# Mutations in a nanobody designed against a Limimaricola antitoxin-domain protein

The target was an antitoxin Xre/MbcA/ParS-like toxin-binding domain-containing protein from Limimaricola, and the sequence used may represent one domain of it.

Target sequence: MTAQDLIRPDGTVALDALLAGLGLTEAELALALGMSQNSLATPPRSIALASQRKLRDFVEILMTVVPWAGSLPQAFDWFSTQPLASFGNRTAADLVRKGRAEAVKSHISRIAIGEYA

Starting nanobody (VHH, 122 residues): QWQLVESGGGLVQAGGSLRLSCTASGFTFSSYNMGWYRQTAGNEREWVAAIFSNGRINYADSVKGRFTISRDNAKNTVYLQMNSLKPEDTAVYYCAAVEVVKGKLGSIKRYWGQGTPVTVSS

Modelled complex:
């Protein structure tokens, strides 16, 4: 599964594919991202820009981690449970819920290029 | 297979500028993350800047505000514009194509160029 499988050509997230790949319900994903369930139930082109951005940020984070985690569910387990020492042992999910997805993306990008090698 | 060739290094006075280029051949450049690294004698290579296939850019703190990384996928080339150069920027500069590989967190593989020397004199 690639980011292209989860992001449609029009830039919207394929929510049904994402939920199936994660093994999550809409309610579980909404809780993890700090979004209302109504936001996720809205057709993709009708979802507010901020919610669309949060979903794309989430997909970007998971797809960066998948090669290390081994699968999309395992990447989500990392996202939701792994304490990040650089962020006071907050998880990536904690940071995304607080609107700090860019901090998470920067952090995993630095790991992915080998900044600390 | 991959070949990365750096160019643009040389001798420059402190406060001056250089533009490094790194041209890839043999492969699909646009799908790789690209990084610049530098190395002084007796030390490990130090990361300097990265430009990701998705357009994200990161800099090491020591160069932020002075160096600019960019890429031209049509030319299979990544650039490093180095301004306000200091003697401590003296090093051999390497570009690398970088992929994340299956394994523990942080597992990566780098494909290195041969390096281009930069000397900044006072």
């Amino acid at each position: 599964m690639t980011a292209q499988d989860l992001i449609r050509p029009d830039g919207t997230v394929a929510l049904d594919a994402l939920l199936a790949g994660l093994g999550l319900t809409e309610a579980e994903l909404a809780l993890a991202l700090g979004m209302s369930q109504n936001s996720l139930a809205t057709p993709p082109r009708s979802i507010a820009l901020a919610s669309q951005r949060k979903l794309r940020d989430f997909v970007e984070i998971l797809m960066t981690v998948v090669p290390w985690a081994g699968s999309l569910p395992q990447a989500f387990d990392w996202f939701s449970t792994q304490p990040l020492a650089s962020f006071g042992n907050r998880t990536a999910a904690d940071l995304v819920r607080k609107g700090r997805a860019e901090a998470v993306k920067s952090h995993i990008s630095r790991i992915a290029i080998g900044e600390y090698a | 297979q991959w070949q990365l060739v750096e160019s643009g290094g040389g001798l420059v006075q402190a406060g001056g500028s250089l533009r490094l280029s790194c041209t890839a051949s043999g492969f699909t450049f646009s799908s790789y993350n690209m990084g610049w690294y530098r190395q002084t004698a007796g030390n490990e290579r130090e990361w300097v800047a990265a430009i990701f296939s998705n357009g994200r850019i990161n800099y090491a703190d020591s160069v932020k505000g002075r160096f600019t990384i960019s890429r031209d996928n049509a030319k299979n080339t990544v650039y490093l514009q180095m301004n306000s150069l200091k003697p401590e920027d003296t090093a051999v500069y390497y570009c690398a194509a970088v992929e994340v590989v299956k394994g523990k967190l942080g597992s990566i593989k780098r494909y290195w160029g041969q390096g281009t020397p930069v000397t900044v004199s006072s």

The site was largely helical, with one stretch around target Pro67 and Trp68 and another running from Glu102 through Ile113 into a loop. Initially, binder Trp47, Ala50, Phe52 and Val98 surrounded target Ile113, while CDR3 lay against target Trp68. Numbering is sequential along each chain and follows no antibody scheme.

All structures and outcomes described here were computed, and none was measured. Each candidate was made from, and compared with, the best design so far, called the reference.

## S107F

Predicted affinity fell with S107F in CDR3. Binder Ser107 had formed a backbone hydrogen bond to target Trp68. The candidate could not be placed reliably, so crowding by the phenyl ring was only a possible explanation.

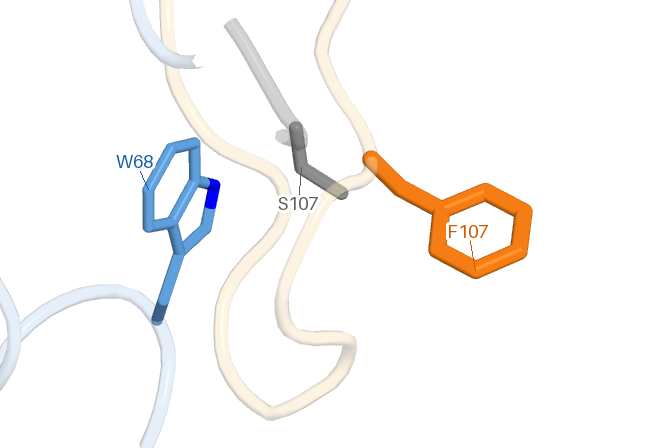
S107F beside target Trp68, with the old side chain in gray, the new one in orange and target residues in blue. Throughout, dashed lines are the polar contacts of just the one model drawn; the text counts only contacts that most of the models share.

## R56L and S107T

With R56L and S107T together, computed binding went down. In CDR2, Arg56 had formed salt bridges with target Glu60 and Glu102, which leucine cannot make. Threonine added a branch beside the backbone bond to target Trp68. No dependable pose emerged, and either mutation could have been responsible.

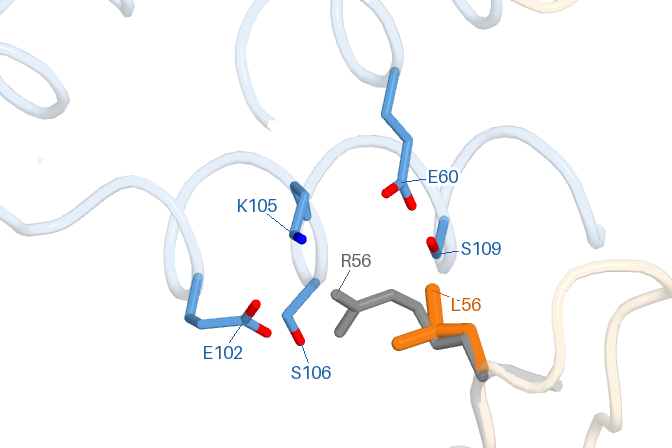
R56L laid onto the reference pose, near target Glu60, Glu102 and Lys105.

## R56L and K102P

Pairing R56L with K102P gave lower predicted affinity. Leucine again removed the charge facing the target glutamates, while proline constrained CDR3 where Lys102 had only grazed target Pro67. The pose was uncertain, but two losses sharing R56L suggested that the arginine was useful.

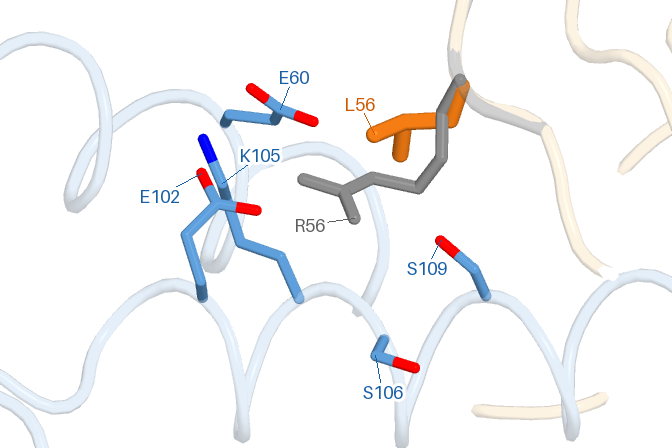
R56L superimposed on the reference pose, with target Glu60, Glu102 and Ser109.

## L105W

Predicted affinity rose with L105W in CDR3. Leucine had rested against target Trp68 and Ile111. Tryptophan kept both contacts and also reached target Trp78, Gln82 and Ile108, so its broad indole probably covered this largely hydrophobic patch more fully. The candidate became the reference.

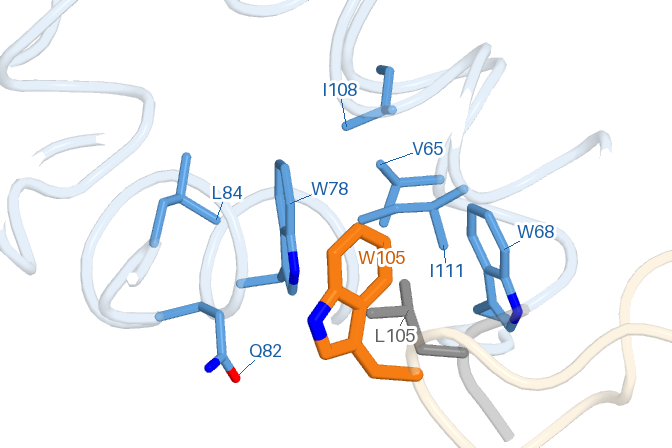
L105W among target Trp68, Trp78, Gln82, Ile108 and Ile111.

## R56Y and G106L

Computed binding went down sharply with R56Y and G106L. In the new reference, binder Arg56 paired with target Glu102 and hydrogen-bonded to Ser109, while binder Gly106 brushed target Trp68 and Ile111. Lost charge or added bulk in the loop may have mattered, but no reliable complex was obtained.

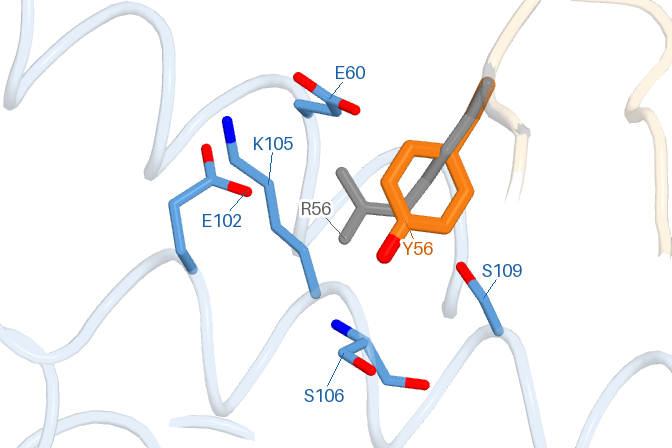
R56Y laid onto the reference pose, beside target Glu102, Lys105 and Ser109.

## K102R

K102R left predicted affinity essentially unchanged. Lysine had skimmed target Pro67, Trp68 and Gly70, and arginine skimmed the first two, as might be expected of a conservative exchange at the interface edge. Binder Arg110 gained packing against target Gly114, but the mutation was not kept.

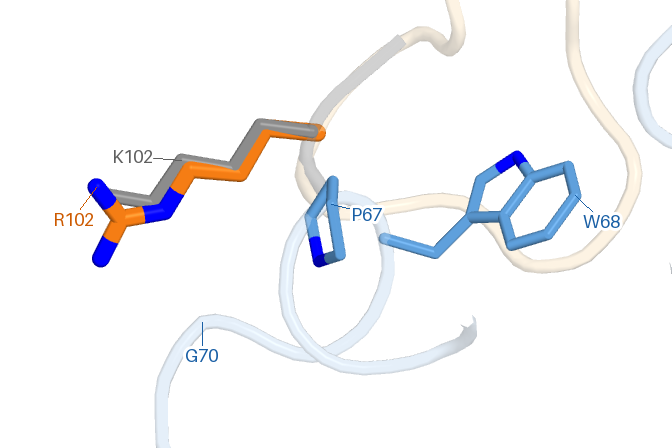
K102R near target Pro67, Trp68 and Gly70.

## A50V and S107P

The candidate carrying A50V and S107P had much lower predicted affinity. Binder Ala50 had sat against target Ile113, where valine may not have fitted. Proline, which lacks an amide hydrogen and restricts the backbone, could have disrupted the bond from binder position 107 to target Trp68. The pose was too uncertain to confirm either idea.

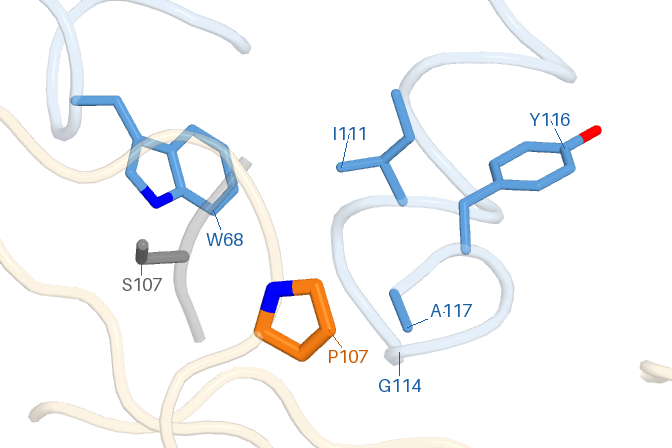
S107P with target Trp68, Ile111 and Gly114.

## G103T

G103T alone caused a large fall in predicted affinity. Gly103 in CDR3 had shared a main-chain hydrogen bond with target Trp68, and the candidate had no well-defined placement. The loop may have needed glycine's small size or conformational freedom to approach so closely.

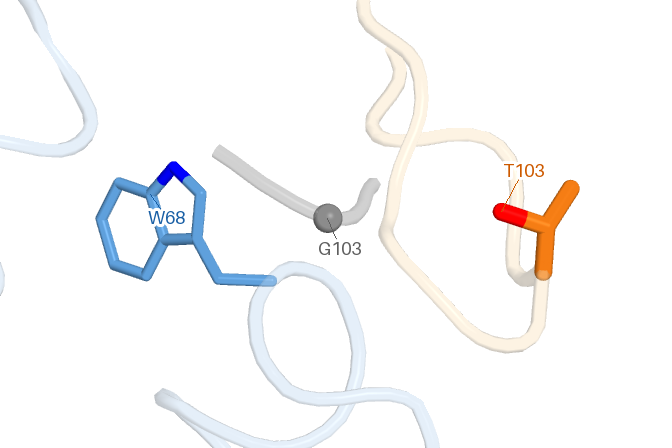
G103T laid onto the reference pose, next to target Trp68.

## V100F

Computed binding went down with V100F in CDR3. Like valine, phenylalanine contacted target Pro67, Trp68 and Ala112. Binder Lys102 gained packing against target Gly70, but binder Val98 lost target Ile113, suggesting that the larger ring displaced part of the loop.

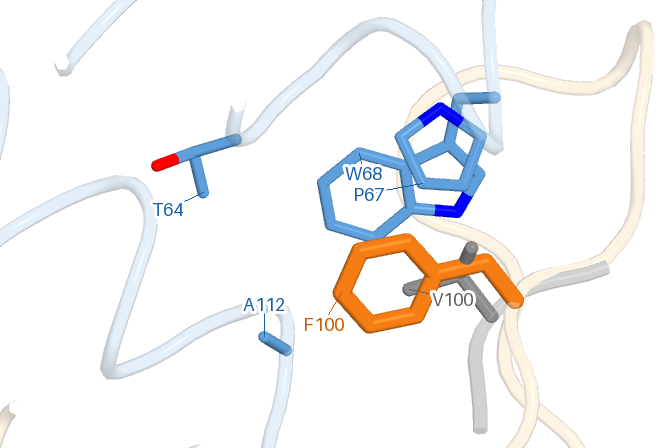
V100F against target Pro67, Trp68 and Ala112.

## A50I and R110W

Predicted affinity fell steeply when A50I was combined with R110W. Isoleucine added bulk facing target Ile113, and tryptophan replaced the binder arginine that had hydrogen-bonded to the backbone of target Gly114. Either change could have accounted for the loss, and the new contacts could not be established.

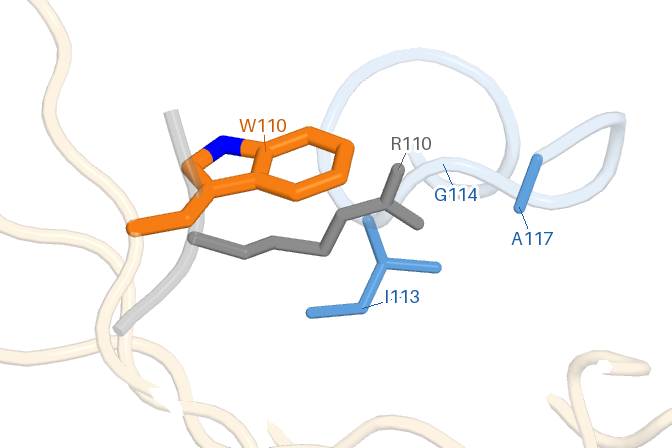
R110W superimposed on the reference pose, near target Ile113, Gly114 and Ala117.

## V98Q

With V98Q, predicted affinity was far lower. Binder Val98 had formed part of the nonpolar surface around target Ile113. Although no trustworthy pose was available, a longer, polar side chain plausibly suited that environment poorly.

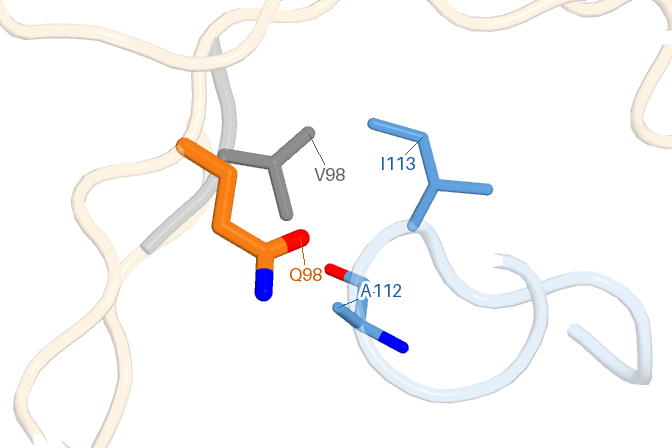
V98Q laid onto the reference pose, beside target Ala112 and Ile113.

## I108L

The CDR3 mutation I108L lowered predicted affinity. Both isomers contacted target Ala112, but binder Arg56 lost its salt bridge to target Glu102 and its packing against Lys105. The altered branching may have shifted the nanobody, since the local contact did not explain the result.

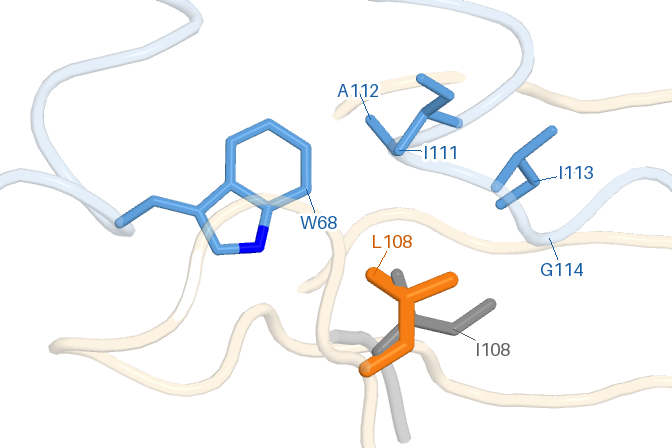
I108L near target Trp68, Ala112 and Ile113.

## N33Q and V100F

Computed binding went down markedly for N33Q with V100F. Asn33 in CDR1 had made only marginal contact with target Ile113, and the candidate's placement was unresolved. V100F alone had cost less, so the longer glutamine probably added a penalty, at least in this combination.

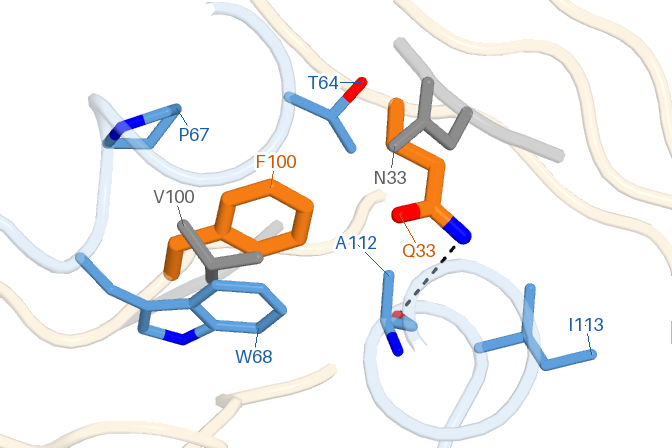
V100F and N33Q with target Pro67, Trp68, Ala112 and Ile113.

## F52N and K102I

F52N and K102I together gave much lower predicted affinity. Asparagine removed the CDR2 ring that had lain against target Ser109, and isoleucine replaced a peripheral binder lysine. Loss of the ring was a plausible cause, but the mutations were not separated and the pose was unreliable.

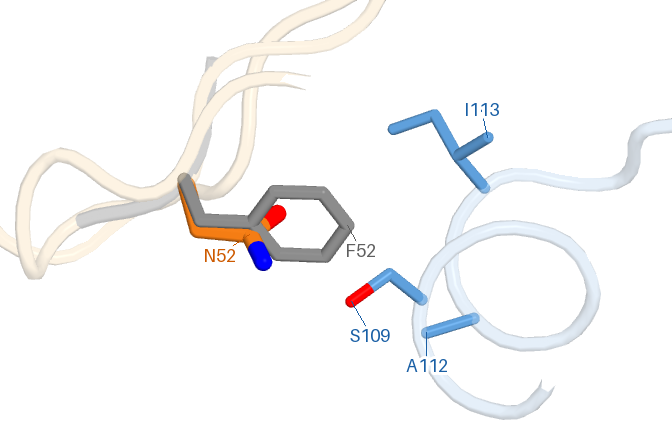
F52N laid onto the reference pose, near target Ser109, Ala112 and Ile113.

## G35R and K102R

Predicted affinity fell greatly with G35R and K102R. Binder Gly35 had lightly touched target Ile113. Because K102R alone had been neutral, G35R was the likelier cause, perhaps by forcing a long, charged side chain into the hydrophobic cluster. No convincing pose was found.

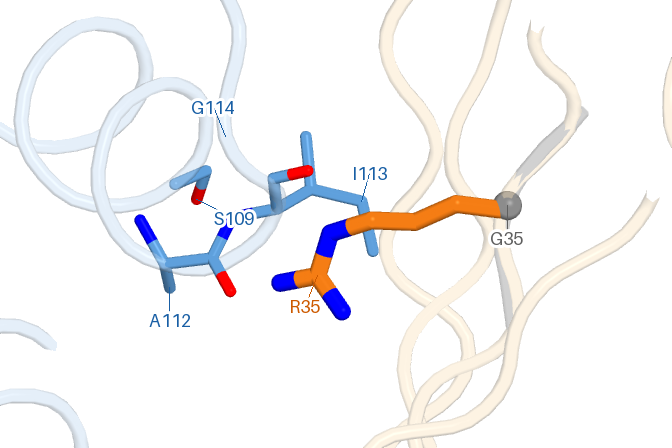
G35R superimposed on the reference pose, with target Ser109, Ile113 and Gly114.

## V100P

Computed binding went up with V100P. Proline retained valine's contacts with target Pro67 and Trp68 but lost the one with Ala112, so the contacts alone did not explain the gain. Its compact ring may have stiffened CDR3 without the bulk of phenylalanine. This candidate, carrying L105W and V100P, became the reference.

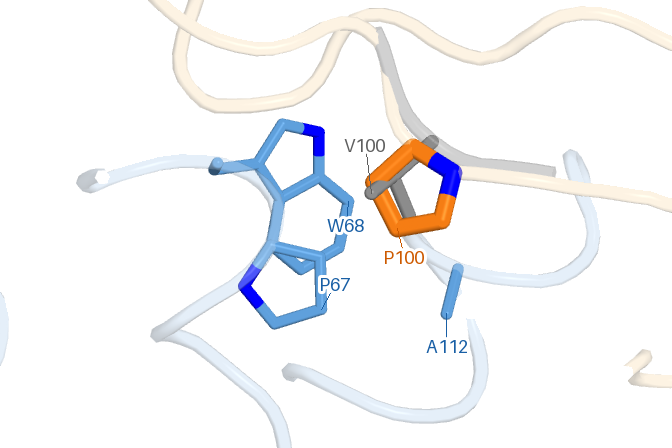
V100P beside target Pro67, Trp68 and Ala112.

## N54S

Predicted affinity was lower with N54S in CDR2. Asparagine had just reached target Glu60 and Thr64, whereas serine made no consistent target contact, although binder Phe52 gained packing against target Ala112. Serine may have been too short for this polar edge.

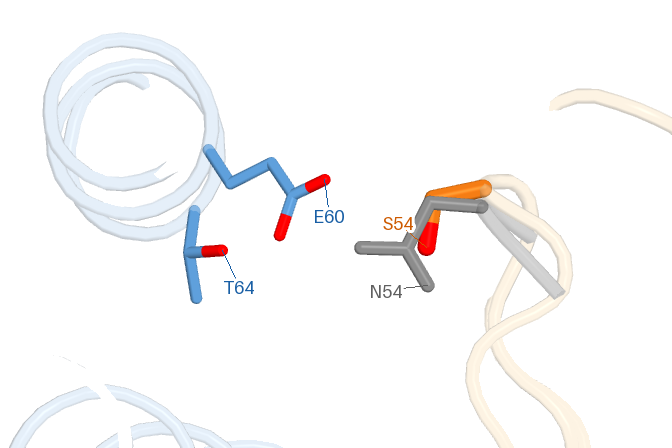
N54S near target Glu60 and Thr64.

## N58D and I108V

With N58D and I108V, predicted affinity rose. Binder Asn58 had scarcely contacted target Ser109, whereas Asp58 formed a salt bridge with target Arg110. That arginine also gained packing from binder Trp47 and a backbone hydrogen bond from binder Tyr59, and binder Asn54 bonded to target Glu60.

Binder Val108 kept the contact with target Ala112, but binder Gly103 lost its bond to target Trp68, and binder Trp105 lost target Ile108 and Ile111. The new charge pair offered a reasonable explanation for the gain, though neither mutation was tested alone. Both entered the reference.

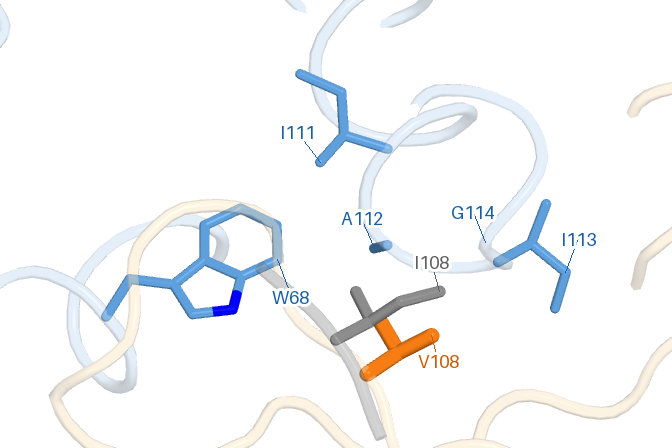
I108V with target Trp68, Ile111 and Ala112.

## W105P

W105P sent computed binding down sharply. Tryptophan had spanned target Val65, Trp68 and Trp78, while proline reached only Trp68. Binder Gly103 switched its main-chain bond from target Pro67 to Trp68, and binder Asn54 lost target Glu60. New contacts from binder Val108 to target Ile113 and Gly114 apparently could not replace the indole's coverage, and the reference was retained.

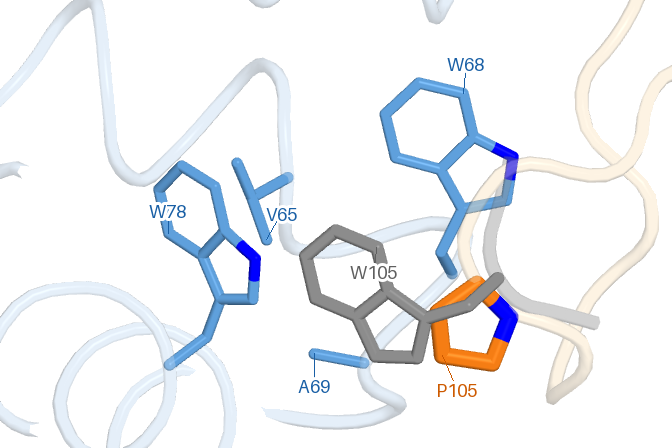
W105P among target Val65, Trp68, Ala69 and Trp78.

## The design with N58D, V100P, L105W and I108V

The best design overall carried N58D, V100P, L105W and I108V. Its predicted affinity was far higher than that of the start, and its interface was modelled with moderate confidence.

Final sequence: QWQLVESGGGLVQAGGSLRLSCTASGFTFSSYNMGWYRQTAGNEREWVAAIFSNGRIDYADSVKGRFTISRDNAKNTVYLQMNSLKPEDTAVYYCAAVEPVKGKWGSVKRYWGQGTPVTVSS

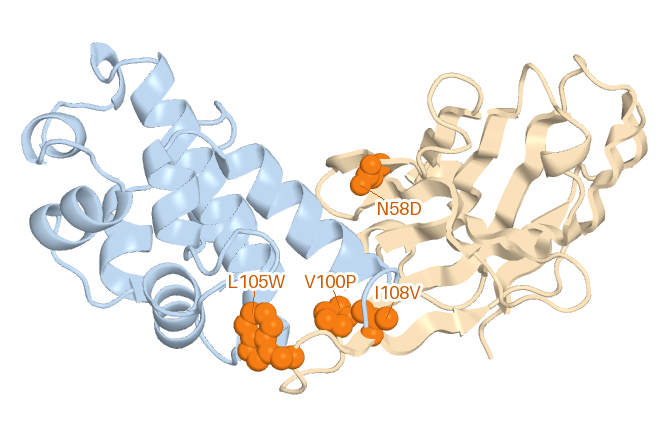
The whole final complex, with the target in pale blue, the binder in pale orange and side chains differing from the start as orange spheres.

## What the predictions favored

Around target Ile113, the predictions favored a close-fitting hydrophobic cluster of binder Trp47, Ala50, Phe52 and Val98, with binder Tyr37 bonding to the target backbone. Glutamine at binder position 98 was strongly disfavored. So were candidates that enlarged positions 33, 35 or 50, or replaced binder Phe52 or Arg110, although each carried a second mutation.

Around target Trp68, the preferred CDR3 had a large aromatic residue at position 105, compact proline at 100, and Gly103 and Ser107 supplying backbone hydrogen bonds. Phenylalanine at 100 or 107, threonine at 103 and proline at 105 were best avoided. Binder position 108, facing target Ala112, appeared to suit a β-branched residue better than leucine, while position 102 accepted lysine or arginine.

Along the charged edge, the predictions favored a complementary CDR2: Arg56 opposite target Glu102, Asn54 reaching target Glu60, and Asp58, tested only alongside Val108, opposite target Arg110. Candidates that shortened binder position 54 or included an uncharged residue at 56 had lower predicted affinity.